Side-chain substitutions in a minibinder against a peptidyl-prolyl cis-trans isomerase

The site on this peptidyl-prolyl cis-trans isomerase mixes nonpolar side chains with charged residues, histidines and exposed backbone. A binder must cover this uneven surface while compensating the polar groups it strips of water. All structures and binding outcomes here are computed predictions, not measurements.

Target sequence: MTTIEKDKVASIHYKLTNDAGDVVDTSQGREPLEYLHGHGNIVAGLENALTGKSEGESLKVSVSPEEGYGQPDESLVIDVPREHLPVEELAPGMRFSAETSAGMRLFTVQEVGEDKVKLDGNHPLAGETLHFEVDVVGVRDAQPEEISHGHVHGPGGHSHEEEEGEGGGCGEGCGCH

Starting binder, 69 residues: QNSLGFKFKDKNGKTRYVEINFGDLDLISKLSEDAKERFRKNKHRLYRRFLKERPGLYNEFKKFMKKLQ

A model of the two together, with the target as the first chain:
Amino acid sequence: MTTIEKDKVASIHYKLTNDAGDVVDTSQGREPLEYLHGHGNIVAGLENALTGKSEGESLKVSVSPEEGYGQPDESLVIDVPREHLPVEELAPGMRFSAETSAGMRLFTVQEVGEDKVKLDGNHPLAGETLHFEVDVVGVRDAQPEEISHGHVHGPGGHSHEEEEGEGGGCGEGCGCH
Amino acid sequence: QNSLGFKFKDKNGKTRYVEINFGDLDLISKLSEDAKERFRKNKHRLYRRFLKERPGLYNEFKKFMKKLQ
């Protein structure tokens, strides 16, 4: 039986509830979530709990904020001048990603003032214990390209190296990160 | 709920912001070519980041990236 370990691709169904018992995310009614194991592509507490599991196994795991989306950080709640956001319409609840020194970070608009906009860079589940119910529905070896890129490729990726638009369209002229 | 915004510099060095609403069927046509290039250039980082941050929307993000190419 193939087990989940680094460089395996696991397919899971899950239900995520918060401390209040609300279902905040689920794969029910959708395709299973497919991820490359051992590369930090899911929250650490869930990745650790899935290590060694096989297709057909089910588990319940509670993930502390430290191994999940972290504790709320007040320094991630910032006021920015409205003119620094080149968007004419802003409303509470809008989300955008901005590049930070730690990489791309999702911000949520909390409040739109006359001259300032309050942005919250915390994950919506920061500070929450994450209660997962998980079914492992598949485990496979990763392809070399998946390991090299650090993520599964599936239909939404760029699994064809000679892609009509990917390799030939962008080229080296796009720069790098 | 199903939206992400991205900040990038265009070819003239001007900072631009793009919000993506995954429920919008015409999303790709609303992106500038510079924005599309930024998504393609950063695709591997975006796949990893999106999966971790928003697993419930990851399948929709994959569909978006497939249409983008």
């Amino acid at each position: 039986m193939t087990t989940i370990e680094k460089d395996k691709v696991a397919s899971i169904h899950y239900k995520l509830t918060n401390d209040a018992g609300d279902v905040v995310d689920t794969s029910q009614g959708r395709e299973p979530l497919e991820y490359l194991h051992g590369h930090g592509n899911i929250v650490a507490g869930l990745e650790n709990a899935l290590t060694g599991k096989s297709e057909g196994e089910s588990l319940k795991v509670s993930v502390s904020p430290e191994e999940g989306y972290g504790q709320p950080d007040e320094s991630l709640v910032i006021d920015v001048p409205r003119e620094h956001l080149p968007v004419e319409e802003l409303a509470p609840g809008m989300r955008f990603s901005a590049e930070t020194s730690a990489g791309m970070r999702l911000f949520t608009v909390q409040e739109v003032g006359e001259d300032k906009v309050k942005l919250d860079g915390n994950h919506p589940l920061a500070g929450e214990t994450l209660h997962f119910e998980v079914d492992v529905v598949g485990v496979r070896d990763a392809q070399p390209e998946e390991i090299s890129h650090g993520h599964v490729h599936g239909p939404g990726g760029h699994s064809h190296e000679e892609e009509e638009g990917e390799g030939g369209g962008c080229g080296e002229g796009c720069g790098c990160h | 709920q199903n939206s992400l915004g991205f900040k990038f510099k265009d070819k003239n060095g001007k900072t631009r912001y793009v919000e993506i609403n995954f429920g919008d069927l015409d999303l790709i046509s609303k992106l500038s070519e510079d924005a599309k290039e930024r998504f393609r250039k950063n695709k591997h980082r975006l796949y990893r980041r999106f999966l971790k941050e928003r697993p419930g929307l990851y399948n929709e993000f994959k569909k978006f990236m497939k249409k983008l190419q």

Each candidate carries one substitution in the parent, meaning the best binder up to that point.

1. R49F replaces an arginine in binder helix 2 that lies against target M104 and hydrogen-bonds to its backbone. The change greatly increases predicted affinity and is carried forward. The phenylalanine gives up that bond but contacts target S97, M104, R105 and L106. Nearby, binder L46 meets target M104 and binder R45 pairs with target E99, although binder R48 loses some packing. An aromatic ring probably suits this largely nonpolar patch better than a charge does.

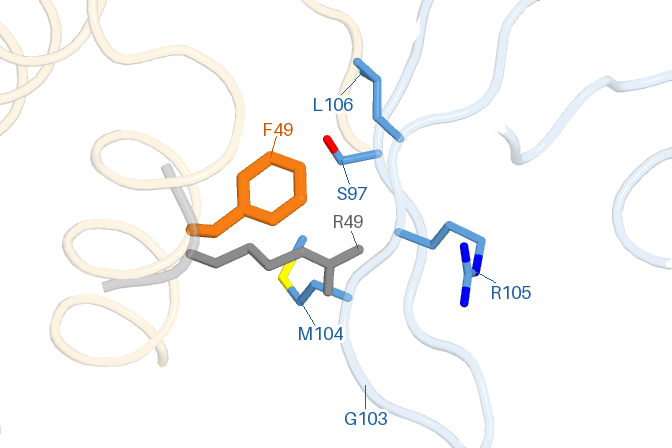
R49F, with the old side chain in gray, the new one in orange, and target S97, M104, R105 and L106 in blue. Throughout, dashed lines are the polar contacts of just the one model drawn; the discussion ignores those that don't recur across predictions.

2. R54Q alters a binder loop arginine that sits near the like charge of target R95. The mutant should bind about as avidly as the parent, which is retained. Glutamine only grazes target R95 and L106, suggesting that any repulsion it relieves is minor.

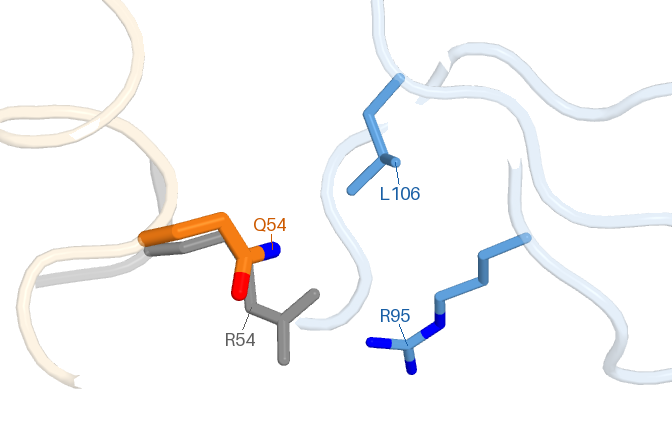
R54Q beside target R95 and L106.

3. Y58K puts lysine in place of a binder helix 3 tyrosine that rests on target L33. The variant is expected to show far weaker binding than the parent and is dropped. Its placement on the target is too uncertain for new contacts to be assigned. Loss of the ring covering that leucine is a plausible cause.

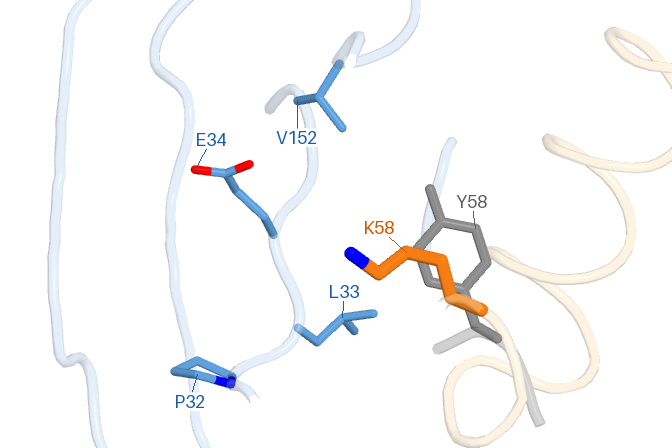
Y58K with target P32, L33, E34 and V152.

4. E53L changes a glutamate in binder helix 2 that touches target H123 and hydrogen-bonds to it through the binder backbone. The predicted verdict is a loss, and the parent stands. Leucine reaches target L106, and its backbone bonds to target Y69 and H123. However, the binder shifts, breaking the bonds from its G56 and N59 to target R30 and E31, respectively. The displacement may cost more than the new contacts return.

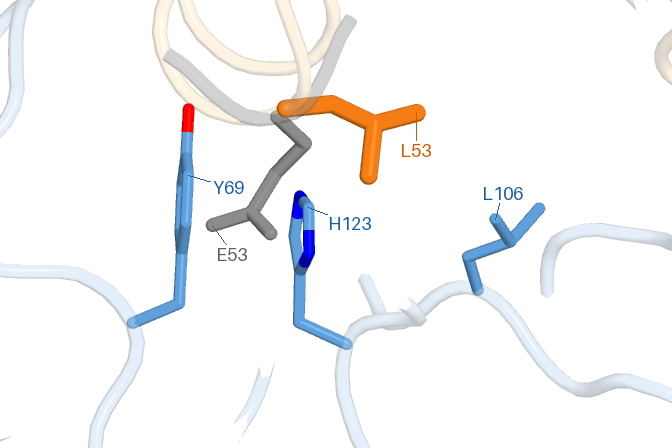
E53L among target Y69, L106 and H123.

5. Consider H44T, in binder helix 2, where histidine lies against target H149 and H151 and hydrogen-bonds to the latter. It leaves modelled binding about the same and is not kept. Threonine preserves both the bond and the packing with target H151, so the contact with H149 appears dispensable.

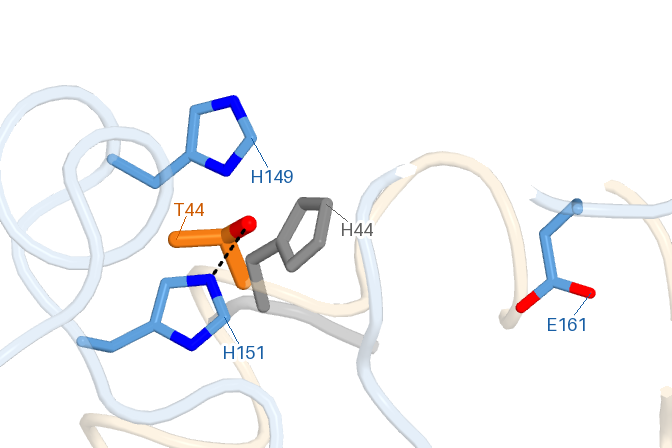
H44T near target H149 and H151.

6. Y17F removes the hydroxyl from a tyrosine in binder strand 2 that contacts target V87 and F96. The predicted hold on the target stays much as it was, and the parent is unchanged. Phenylalanine keeps both neighbors and adds target L85 and P86. The shared ring presumably supplies what matters here.

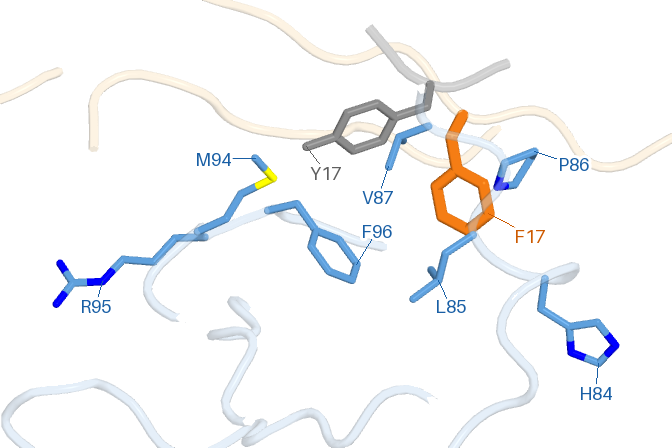
Y17F with target L85, P86, V87 and F96.

7. K7I replaces a lysine in binder strand 1 whose backbone hydrogen-bonds to that of target S97. The change increases computed affinity and joins R49F in the parent. Isoleucine retains the backbone bond and lies against target F96 and A98. Elsewhere, binder R38 and K63 form salt bridges with target E99 and E31, respectively. A β-branched, nonpolar residue likely both favors the strand conformation and fits the adjacent target surface.

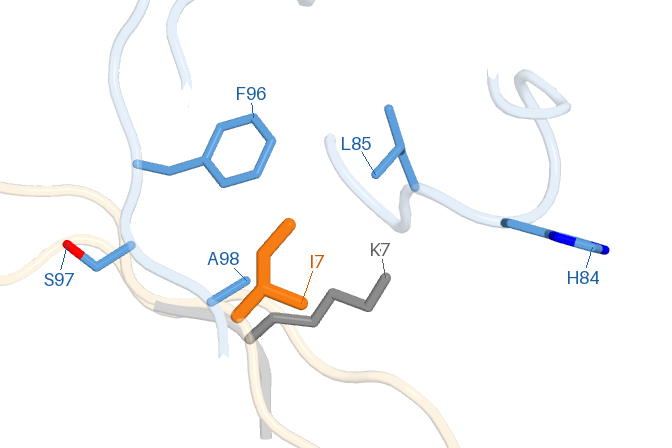
K7I alongside target F96, S97 and A98.

8. Y58E introduces an acid at the helix 3 tyrosine that covers target L33. The mutant is predicted to bind far less avidly than the parent and is discarded. Glutamate still touches the leucine, but binder R54 leaves target L106 and binder K63 loses its bridge to target E31. Because lysine and glutamate both fare badly, the likely problem is trading an aromatic ring for a charge of either sign.

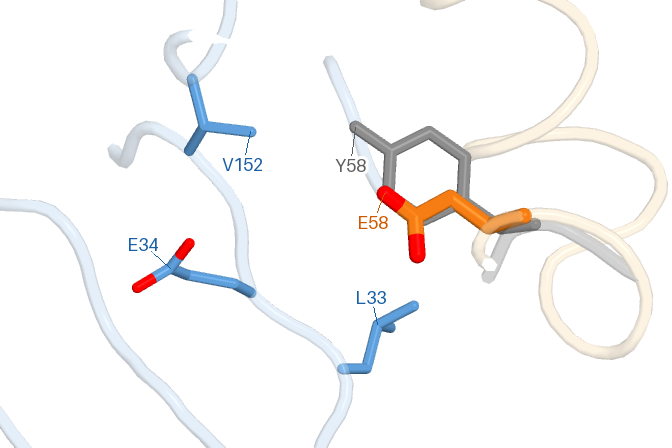
Y58E with target L33, E34 and V152.

9. N12M alters a binder loop asparagine that has no persistent contact with the target. The variant is expected to bind on par with the parent, which stays. Methionine likewise finds no lasting partner, and a new salt bridge between binder K43 and target E161 brings no evident benefit.

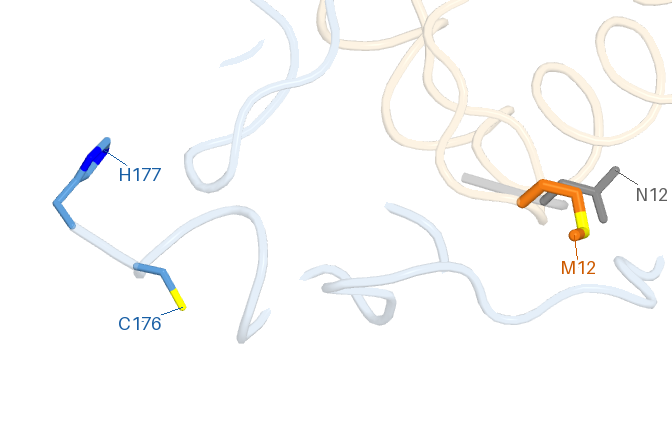
N12M with target C176 and H177.

10. P55I replaces a proline in binder helix 3 that sits against target L33. The computed verdict is a loss, so proline is retained. Isoleucine touches target Y14 and D25 as well as L33, but binder L51 leaves target I42, and binder K52 and N59 lose their bonds to the backbone of target N41 and E31, respectively. Added bulk, or the loss of proline's rigidity, may unseat these neighbors.

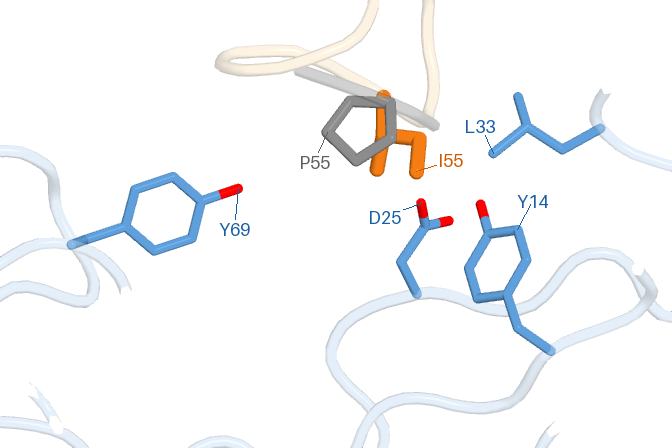
P55I among target Y14, D25, L33 and Y69.

11. Consider R38Y, which replaces a binder helix 2 arginine paired with target E99. It improves predicted binding and enters the parent. The tyrosine only brushes target S97 and M104, which hardly explains the gain. The effect may be indirect: in strand 1, binder L4 settles against target R95 and F96, and binder G5 gains a backbone bond with target R95, although binder F6 and K63 lose contacts.

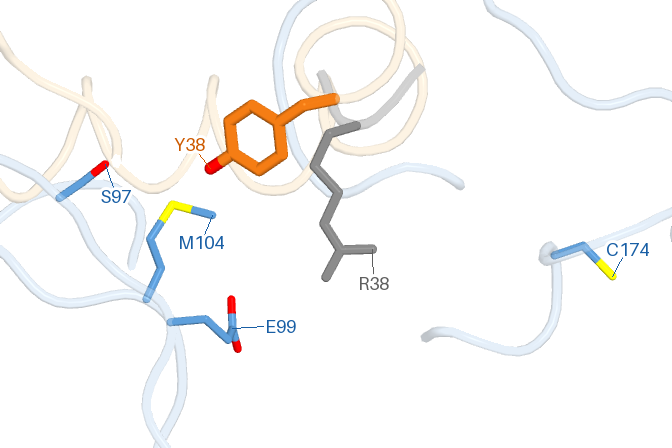
R38Y near target S97, E99 and M104.

12. K66M changes a lysine in binder helix 3 that leans on target P155. The modelled hold remains about as it was, and the substitution is not adopted. Methionine makes no lasting contact, implying that the lysine's contribution is small.

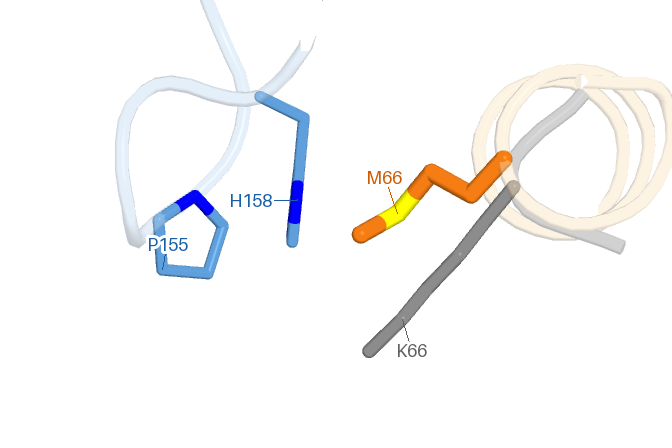
K66M with target P155 and H158.

13. H44D places an acid at the helix 2 histidine that contacts target H149 and H151. The change does not appreciably alter predicted affinity, and the parent is kept. Like threonine, aspartate touches target H151 and hydrogen-bonds to it, so several polar side chains seem able to serve here.

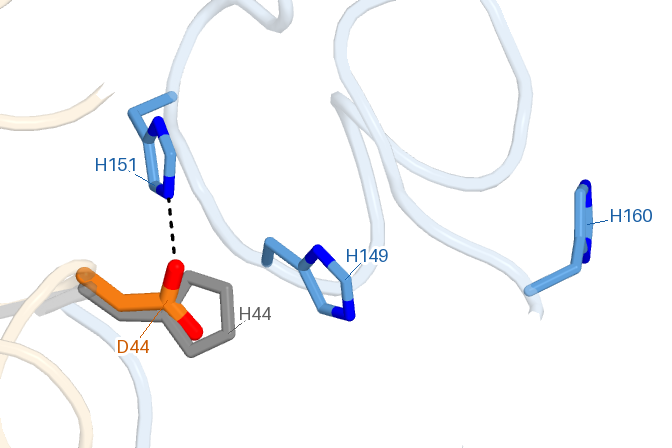
H44D beside target H149, H151 and H160.

14. R45Y replaces the binder helix 2 arginine that still forms a salt bridge with target E99. The mutant is expected to bind less avidly than the parent and is set aside. Tyrosine lies against target M104 and bonds to its backbone, which apparently does not make up for the lost charge pair.

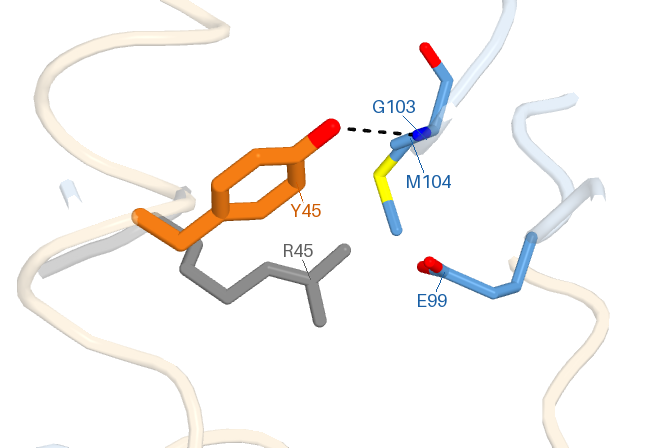
R45Y with target E99, G103 and M104.

15. K43R exchanges one basic residue for another in binder helix 2, where lysine only skims target H160. The variant is predicted to bind on par with the parent and is not taken up. Arginine has no stable partner, consistent with a position at the margin of the interface.

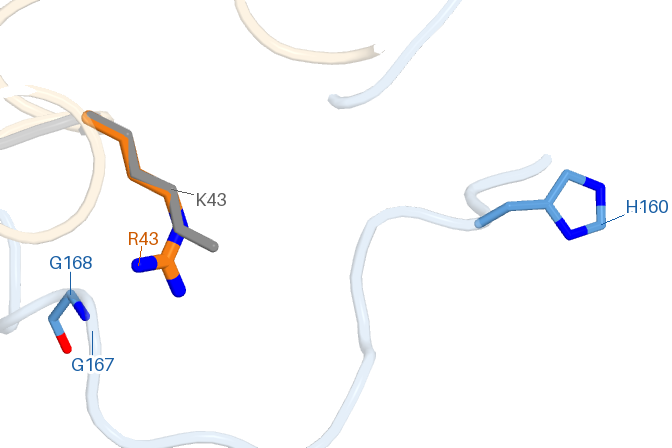
K43R with target H160, G167 and G168.

The best design overall is K7I + R38Y + R49F. Its predicted binding is far stronger than that of the starting binder, and its interface is modelled with confidence.

Final sequence: QNSLGFIFKDKNGKTRYVEINFGDLDLISKLSEDAKEYFRKNKHRLYRFFLKERPGLYNEFKKFMKKLQ

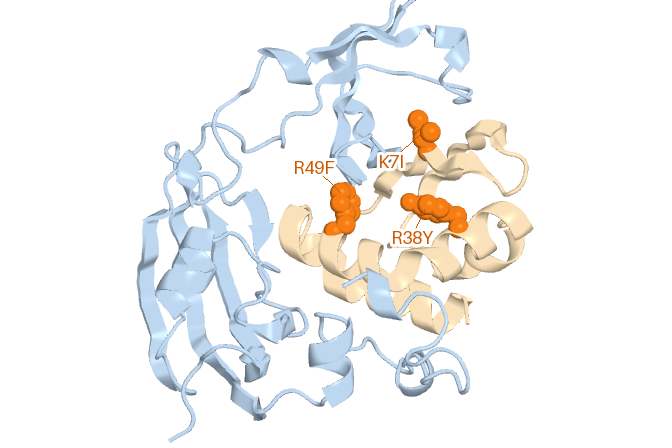
The final complex, with the target in pale blue, the binder in pale orange and the side chains of K7I + R38Y + R49F as orange spheres.

The predictions favor a binder that pairs its first strand with the backbone of target R95 and S97 and covers the site's nonpolar patches. The strongest preferences are for aromatic rings at binder position 49, against target M104 and L106, and at position 58, against target L33. A branched nonpolar residue is favored at binder position 7, beside target F96, as is arginine at 45, opposite target E99. Tyrosine is preferred to arginine at 38, perhaps indirectly. Binder R48, L51 and K52 also engage the region around target N41, although no candidate tests them.

Binder position 44 accepts each tested polar residue that bonds to target H151, and position 17 accepts tyrosine or phenylalanine. The substitutions tried at 12, 43, 54 and 66 matter little. The predictions disfavor charge in place of the rings at 49 and 58, and loss of the salt bridge at 45. They also disfavor leucine at 53 and isoleucine at 55, where new local contacts come at the expense of neighboring hydrogen bonds.